# Side-chain changes in a nanobody designed against a putative pterin-4-alpha-carbinolamine dehydratase

The starting design is a 119-residue nanobody (VHH) modelled across helix, strand and loop surfaces of its target, a putative pterin-4-alpha-carbinolamine dehydratase from Pseudomonadota. Nothing here is measured: all structures and effects on binding are computed.

Target sequence: MTDLIHQSCKPLASGTPALPDSNITTLLQQLHDDWSVQQQPPELLRSFRFKNYYQTMAFVNALAWIAHQEDHHPELEVSYNRCVVHFSTHSIGGISENDFICAAKTDALLATPTEQVKTES

Starting design: QVQLQESGGGLVQAGGSLRLSCAASGFTVSYIKMGWYRQAPGKEREFVAAIKPTGKTEYADSVKGRFTISRDNAKNTVYLQMNSLKPEDTAVYYCAAEEIGTRGDYYYWGQGTQVTVSS

Folding the sequences together gives this model.
């Protein structure tokens, strides 16, 4: 029950509170160390850097598939070689466990060393 | 409004120890990368140590094994434990908080605390 990538996002009941700070701090330890938390507005963020627009958009499309499967969608800032991923849960006005589940699955897209360090010519 | 207040600096003999504190307000220290930098007179500000949200730490080579960065989330405070101090460690020490979304291009800075190591 401690492995975020093996969980699925769940619908949240009306009135569900956002995660308290202690839970956020604990859950951050399960993610890649490049994730940060913005508090105003409350969001979970990571900036990803790539070699070119093709690799950037390949990542964006893979993330879109995860978001579709989980029915939980990030906000994205996309440029030539960068994507900033913002997870939040609008229905509760804050950060939920769903944000962390999707962040962990996003990290898993880049876990393979071949995909992260090589560009085939 | 982000505020960082360093304390714990002072005069110490070589070989001695000091613990610096950085009390933060306006944000949660465990949510972003926090660090310590130092600046000796006539020199550029240089990296000393950092702690990431995960708790992973990084150190400049010149301080590895002597300095330890830590945090107390309940007090919203970051510490730098400095052991085996040398005259070369004499500097103003600054607490730094990474501005989110800048990937280390921008930091919020404290006012600094003076550390003086006498020989």
């Amino acid at each position: 029950m401690t492995d975020l990538i093996h969980q699925s996002c769940k619908p949240l009941a009306s009135g569900t509170p956002a995660l308290p700070d202690s839970n956020i701090t604990t859950l951050l330890q399960q993610l890649h160390d490049d994730w940060s938390v913005q508090q105003q507005p409350p969001e979970l963020l990571r900036s990803f850097r790539f070699k070119n627009y093709y690799q950037t958009m390949a990542f964006v499309n893979a993330l879109a598939w995860i978001a579709h499967q989980e029915d939980h969608h990030p906000e994205l800032e996309v440029s030539y070689n960068r994507c900033v991923v913002h997870f939040s849960t609008h229905s509760i006005g804050g950060i939920s466990e769903n944000d962390f589940i999707c962040a962990a699955k996003t990290d898993a897209l880049l876990a393979t060393p071949t995909e992260q360090v090589k560009t085939e010519s | 409004q982000v505020q960082l207040q360093e304390s714990g600096g002072g005069l110490v003999q070589a070989g001695g120890s000091l613990r610096l504190s950085c009390a933060a307000s306006g944000f949660t220290v465990s949510y972003i990368k926090m660090g310590w930098y130092r600046q000796a007179p006539g020199k550029e500000r240089e990296f000393v140590a950092a702690i990431k949200p995960t708790g992973k730490t990084e150190y400049a080579d010149s301080v590895k094994g002597r300095f330890t960065i830590s945090r107390d989330n309940a007090k919203n405070t970051v510490y730098l434990q400095m052991n085996s101090l040398k005259p070369e460690d004499t500097a103003v020490y600054y607490c730094a908080a990474e501005e989110i979304g800048t990937r280390g291009d921008y930091y919020y800075w404290g006012q600094g605390t003076q550390v003086t190591v006498s020989s």

Residues are numbered sequentially along each chain, not by an antibody scheme. In CDR1, the nanobody's first binding loop, Y31 pairs its backbone with target strand residue V37, rests against target I24, V37 and Q39, and hydrogen-bonds to target D21. Binder T28 and S30 hydrogen-bond to target Q39 and T25, respectively. In CDR2, K52, T54 and K56 gather around target loop residue D33, with the lysines forming salt bridges. In CDR3, I100 lies against target Q38 and L45.

## Round 1: Position 27

CDR1 changes from F to H at position 27, where the phenylalanine only grazes target Q39. In the prediction, the mutant looks about level with the starting design, which is retained.

H27 lies against target Q39 and hydrogen-bonds to it and to the V37 backbone. These bonds may only repay the cost of taking polar groups out of water.

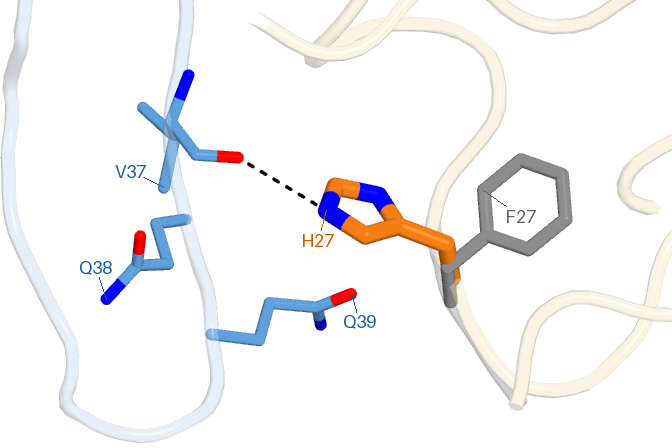
F to H at position 27, with the old side chain in gray, the new one in orange and target V37, Q38 and Q39 in blue. The close-ups each come from a single predicted structure, whose polar contacts are dashed; only those that persist from model to model count as bonds in the text.

## Round 2: Position 32

The change is I to K at position 32 in CDR1, where the isoleucine makes marginal contact with target S36 and V37. The prediction reads as a large gain in affinity, and the variant becomes the best design so far.

K32 hydrogen-bonds to the target V37 backbone, while binder I100 gains packing against target R46, S47 and V84. A long, flexible hydrogen-bond donor probably suits this strand's available backbone and may help CDR3 settle.

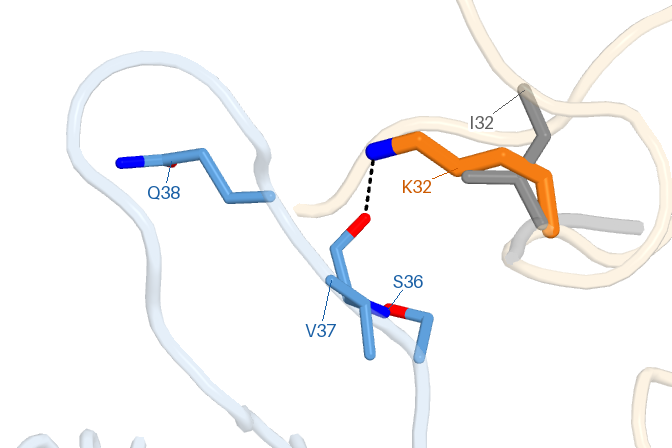
I to K at position 32, beside target S36, V37 and Q38.

## Round 3: Position 53

CDR2 changes from P to L at position 53. The proline lightly brushes target L28, Q29, D33 and W35. The change is expected to weaken binding greatly, and proline stays.

L53 packs against target L28, W35 and S36, but binder K32 loses its bond to the target V37 backbone. The larger side chain may make room for itself by shifting the neighboring loop.

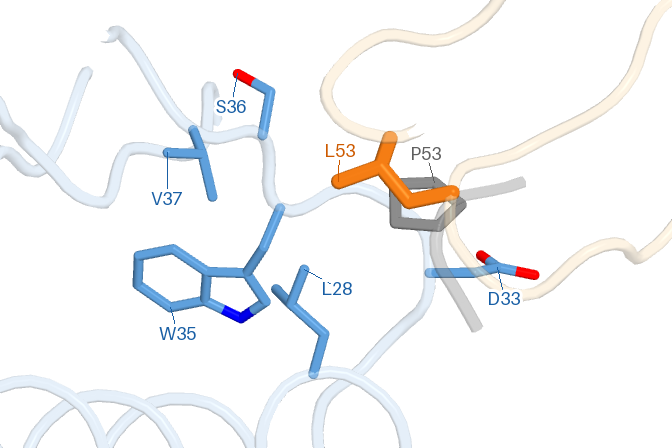
P to L at position 53, near target L28, D33, W35 and S36.

## Round 4: Position 32

The change is K to W at position 32, replacing the lysine that hydrogen-bonds to the target V37 backbone. Taken on its own, it appears to strongly disfavor binding in the model, so lysine is kept.

The variant cannot be placed reliably on the target, leaving its contacts unknown. A broad, rigid indole plausibly does not fit where the slender lysine does.

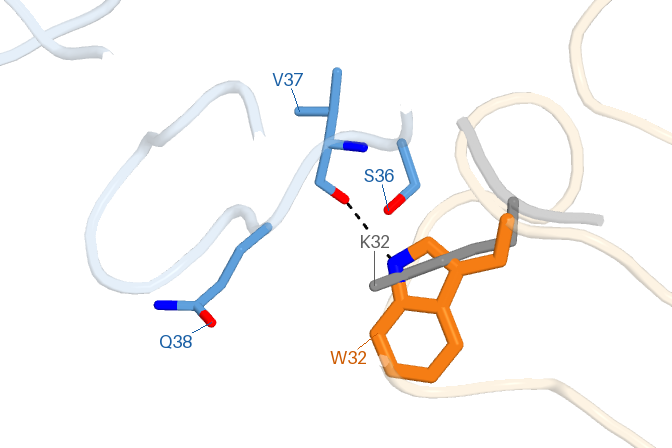
K to W at position 32, with target S36, V37 and Q38.

## Round 5: Position 102

CDR3 changes from T to R at position 102. The threonine hydrogen-bonds to target E77 and, through its backbone, to target R82. The variant is predicted to associate about as readily as the best design so far and is not adopted.

R102 forms a salt bridge with target E77 and keeps the backbone bond. The charge pair may be worth little more than the bond it replaces once the flexible arginine is held still.

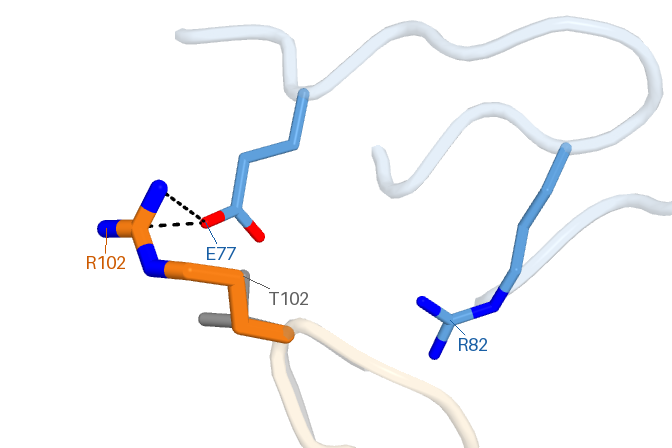
T to R at position 102, beside target E77 and R82.

## Round 6: Position 52

The change is K to H at position 52 in CDR2, where the lysine lies against target D33 in a salt bridge. Its computed effect on binding is favorable, and H52 is carried forward.

The histidine still rests on target D33 but hydrogen-bonds to its backbone. Binder T54 gains a hydrogen bond to that aspartate, binder K56 packs against it, and binder P53 settles onto target L28. The compact ring may let CDR2 sit closer, outweighing the lost salt bridge.

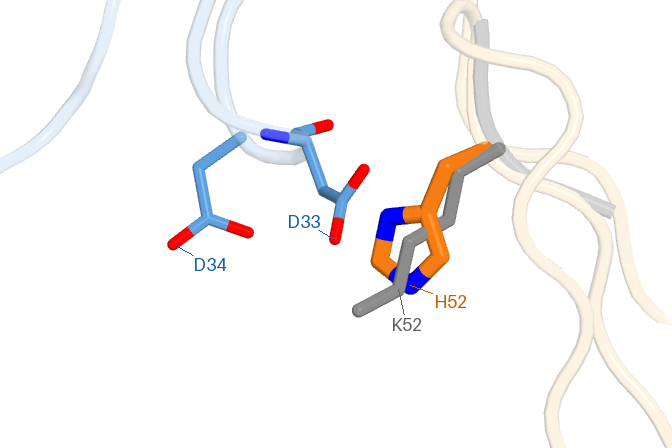
K to H at position 52, beside target D33 and D34.

## Round 7: Position 105

CDR3 changes from D to Q at position 105, where the aspartate forms a salt bridge with target R82. As modelled, the mutant looks like a step backward and is set aside.

Q105 only skims target S47. Binder G101 loses its backbone hydrogen bond to target R82, and binder I100 loses its packing against target S47 and V84. The link from position 105 to the arginine probably helps position CDR3.

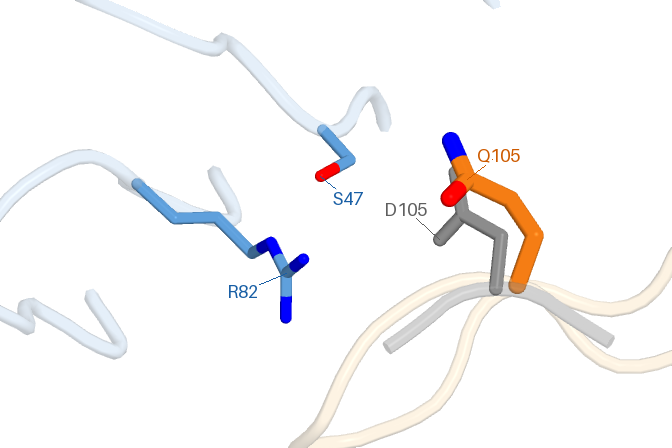
D to Q at position 105, near target S47 and R82.

## Round 8: Positions 32 and 100

This round combines K to S at position 32 with I to E at position 100. The lysine bonds to the target V37 backbone, and the isoleucine lies against target L45, R46, S47 and V84. The computed result points to a large loss in affinity, and neither change is kept.

No dependable bound arrangement emerges. Serine may be too short to reach the strand, and glutamate brings charge to a partly nonpolar patch, but their effects cannot be separated.

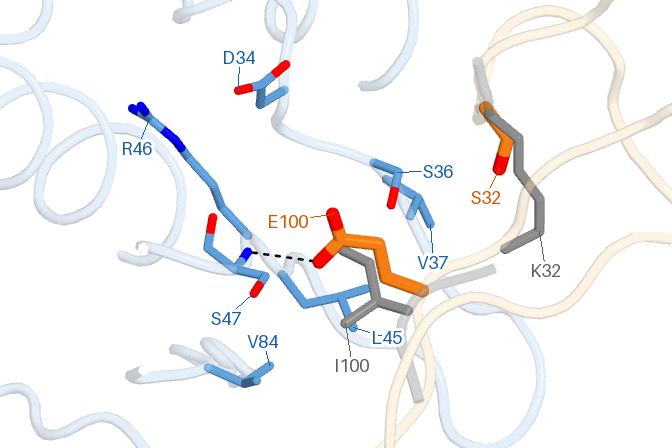
K to S at position 32 and I to E at position 100, with target V37, L45, R46, S47 and V84.

## Round 9: Position 31

CDR1 changes from Y to T at position 31. The tyrosine contacts target D21, I24, V37 and Q39, hydrogen-bonding to D21 and pairing backbones with V37. The expectation is much weaker binding, so tyrosine stays.

T31 keeps the backbone pairing and touches target L28 and V37, but loses the other contacts. Binder S30 gains packing against target T25, while binder T28 loses its bonds to target Q39. Threonine seems too small to span helix and strand as the ring does.

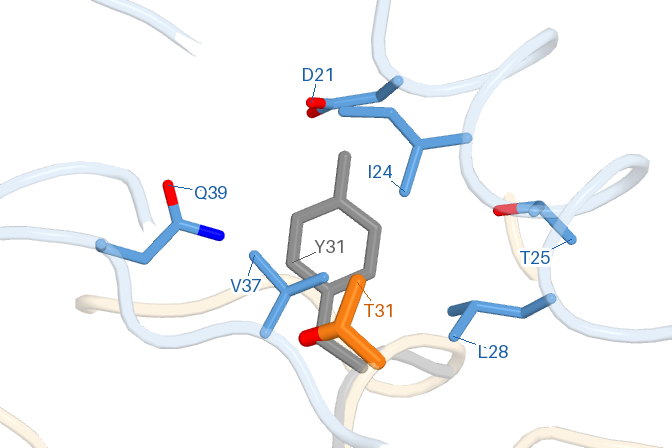
Y to T at position 31, among target D21, I24, L28, V37 and Q39.

## Round 10: Position 28

The change is T to I at position 28 in CDR1, where the threonine bonds to target Q39 through side chain and backbone. By itself, it appears roughly neutral for predicted binding and is not carried forward.

Binder I28 keeps the backbone bond and rests against target D21 and Q39. The added packing probably offsets the lost side-chain bond.

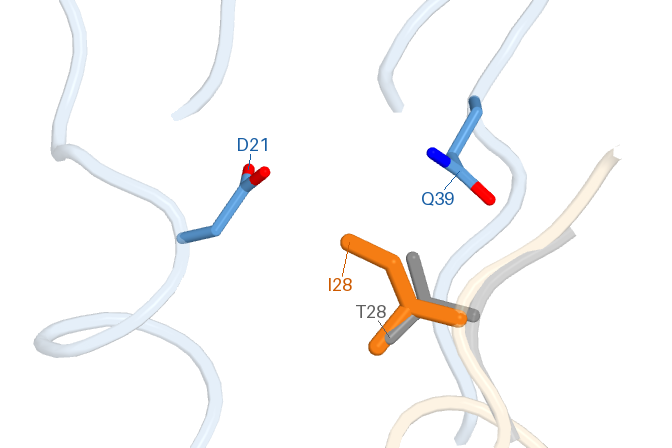
T to I at position 28, beside target D21 and Q39.

## Round 11: Position 30

CDR1 changes from S to H at position 30, where the serine hydrogen-bonds to target helix residue T25. The modelled variant associates about as readily as the best design so far, so serine remains.

H30 hydrogen-bonds to target D21 and T25 and leans on T25, while binder P53 loses its packing against target L28. The gain and loss along the helix may cancel.

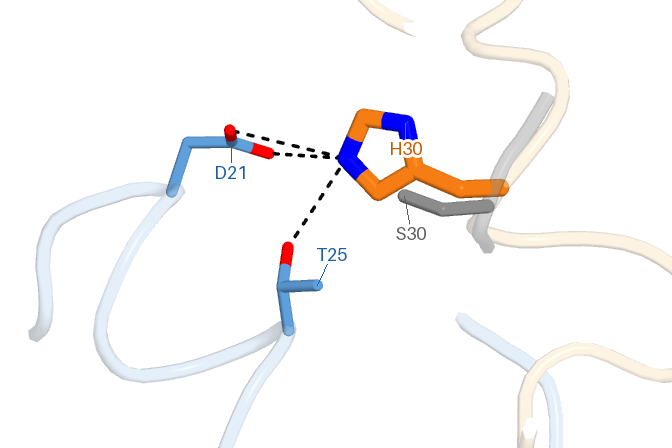
S to H at position 30, beside target D21 and T25.

## Round 12: Position 54

The change is T to Y at position 54 in CDR2. The threonine sits against target Q29 and D33 and hydrogen-bonds to D33. The predicted effect on binding is strongly unfavorable, and the change is dropped.

Y54 preserves those contacts, but others disappear: the bonds from binder S30 and K32 to target T25 and V37, and the packing of binder P53 against target L28. Accommodating the ring may push the binder out of position.

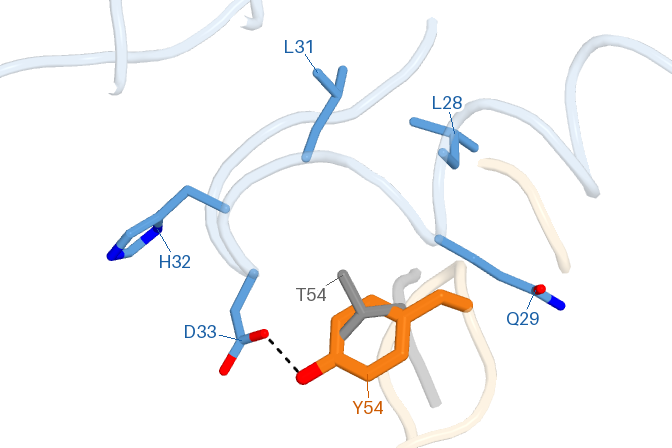
T to Y at position 54, near target L28, Q29 and D33.

## Round 13: Position 31

CDR1 changes from Y to Q at position 31, replacing the ring that bonds to target D21 and lies against D21, I24, V37 and Q39. This mutant looks like a setback in the prediction and is not kept.

Q31 retains the backbone pairing, bonds to the target D21 backbone and contacts target I24, L28 and V37. Binder T28 switches its bonding from target Q39 to D21, and binder T54 loses packing against target Q29. Glutamine seems to replace only part of the ring's role, leaving target Q39 unengaged.

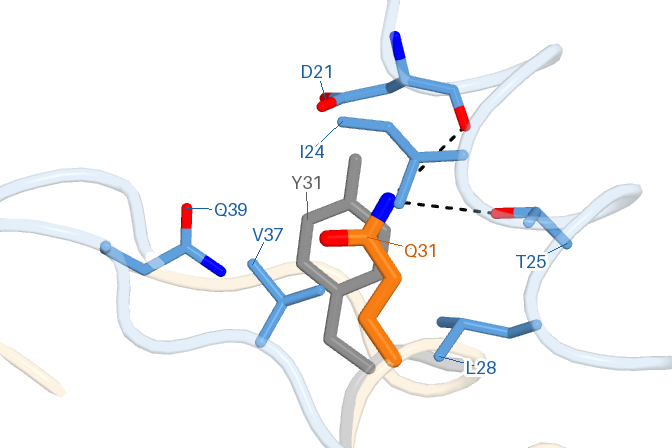
Y to Q at position 31, among target D21, I24, L28, V37 and Q39.

## Round 14: Position 53

The change is P to R at position 53, where the proline now rests on target L28. The prediction reads as a large drop in affinity, and proline is retained.

R53 hydrogen-bonds to the backbones of target L28, L31, H32 and W35, and CDR2 gains bonds to target D33. However, CDR1 loses the S30 and K32 hydrogen bonds, along with the packing of Y31 against target D21. As with leucine, a larger residue here appears to gain local contacts at the expense of CDR1.

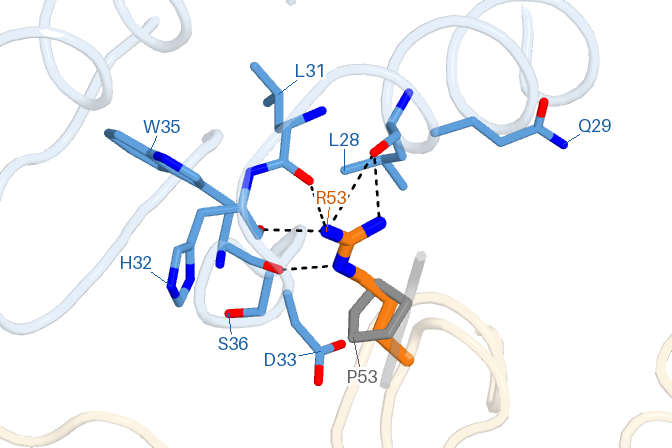
P to R at position 53, near target L28, L31, H32, D33 and W35.

## Round 15: Position 105

CDR3 changes from D to G at position 105, where the aspartate pairs with target R82. The change is expected to weaken binding and is not adopted.

G105 has no stable contact with the target. Binder T102 gains packing against target E77, but binder I100 loses it against target S47 and V84, as does binder Y31 against target D21. As with glutamine, releasing the arginine probably loosens CDR3.

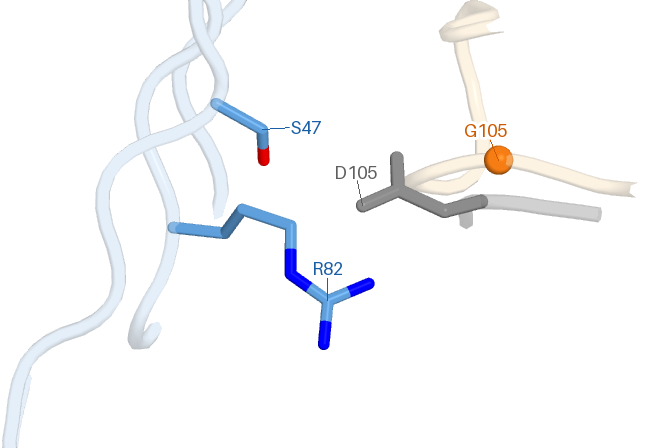
D to G at position 105, near target S47 and R82.

## Round 16: Position 100

The change is I to L at position 100 in CDR3, where the isoleucine covers target strand residues L45, R46, S47 and V84. Taken alone, it appears to disfavor binding in the model, so isoleucine stays.

L100 keeps that packing except against target V84, and binder K32 loses its bond to target V37. Binder P53 and T102 gain contact with target S36 and E77, respectively. Because the side chains are isomers, branching shape probably matters alongside hydrophobicity.

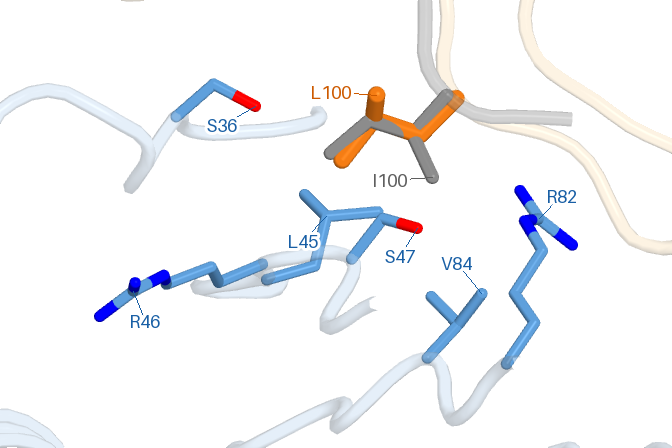
I to L at position 100, with target L45, R46, S47 and V84.

## Round 17: Positions 54 and 105

This round combines T to N at position 54 with D to N at position 105. The threonine contacts target Q29 and D33, bonding to the latter, and the aspartate forms a salt bridge with target R82. The variant is predicted to associate more readily than the best design so far, and both changes are carried forward.

N54 keeps the packing and bonds instead to the target L31 backbone, while N105 holds target R82 by a hydrogen bond. Binder S30 and P53 gain packing against target T25 and S36. Against this, binder I100 loses target S47, and binder E58 approaches the like-charged target D33. The short amides may suit both sites, but neither change can be credited alone.

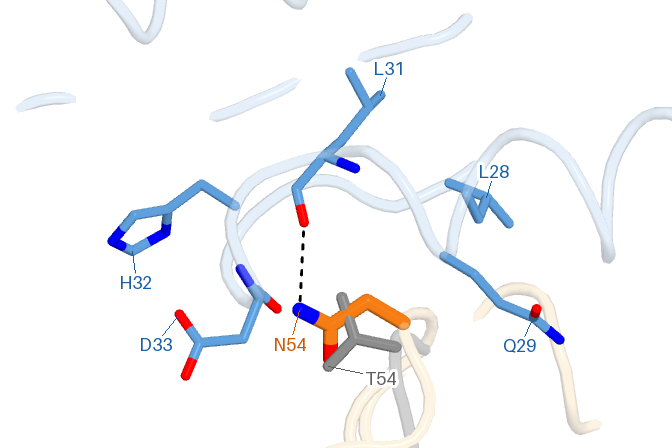
T to N at position 54, near target Q29, L31 and D33.

## Round 18: Positions 31 and 101

This round combines Y to R at position 31 with G to F at position 101. The tyrosine spans target D21, I24, V37 and Q39, and the glycine backbone bonds to target R82. The computed effect on binding is strongly unfavorable, and both changes are dropped.

The model gives no trustworthy placement, so contacts cannot explain the result. Loss of the tyrosine ring, new bulk in CDR3, or both could be responsible.

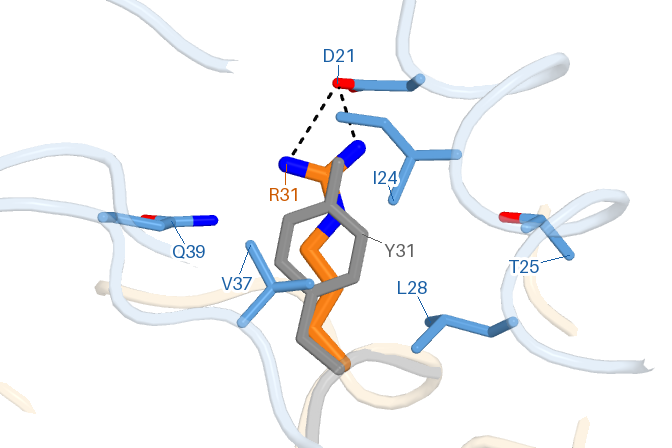
Y to R at position 31, with target D21, I24, V37 and Q39.

## Round 19: Position 31

CDR1 changes from Y to V at position 31, where the tyrosine still bonds to target D21 and contacts D21, I24, V37 and Q39. As modelled, the mutant looks like a step backward, and tyrosine stays.

V31 keeps the backbone pairing and rests on target L28 and V37, while binder S30 loses packing against target T25. Like threonine, valine probably lacks the reach to engage target D21, I24 and Q39.

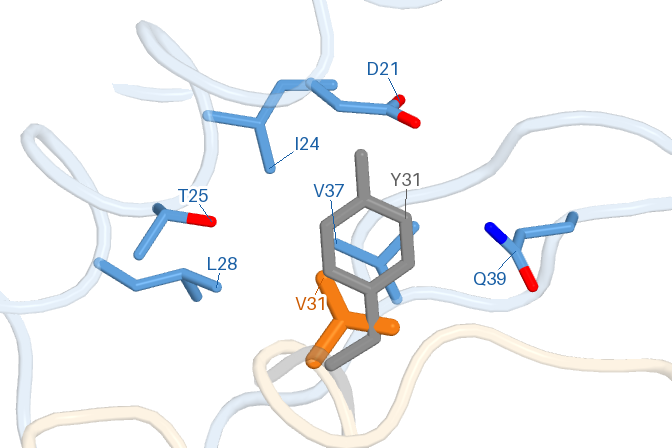
Y to V at position 31, among target D21, I24, L28, V37 and Q39.

## The final design and what the target favors

The best design overall comes from round 17. It carries I to K at position 32, K to H at position 52, T to N at position 54 and D to N at position 105. It is predicted to be far better than the starting design, and its interface is modelled with confidence.

Final design: QVQLQESGGGLVQAGGSLRLSCAASGFTVSYKKMGWYRQAPGKEREFVAAIHPNGKTEYADSVKGRFTISRDNAKNTVYLQMNSLKPEDTAVYYCAAEEIGTRGNYYYWGQGTQVTVSS

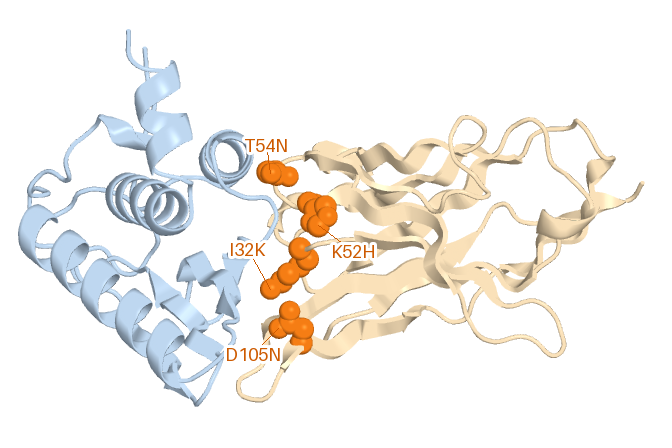
The final complex, with the target in pale blue, the binder in pale orange and side chains that differ from the start as orange spheres.

In CDR1, the predictions favor tyrosine at position 31, spanning the target's helix and strand, and lysine at 32, donating a hydrogen bond to the target V37 backbone. Positions 27, 28 and 30 tolerate the changes tried without clear benefit.

In CDR2, they favor compact residues around the target D33 loop: histidine at 52, proline at 53 and a small polar side chain at 54, with binder K56 supplying a salt bridge. In CDR3, they favor isoleucine at 100 against target L45 and V84, and a short polar residue at 105 that engages target R82. Adding charge at 102 makes little difference.

The predictions argue against replacing binder Y31, placing tryptophan at 32, adding bulk at 53 or 54, or breaking the link from 105 to target R82. They also disfavor new local contacts that come at the cost of the bond between binder K32 and the target strand.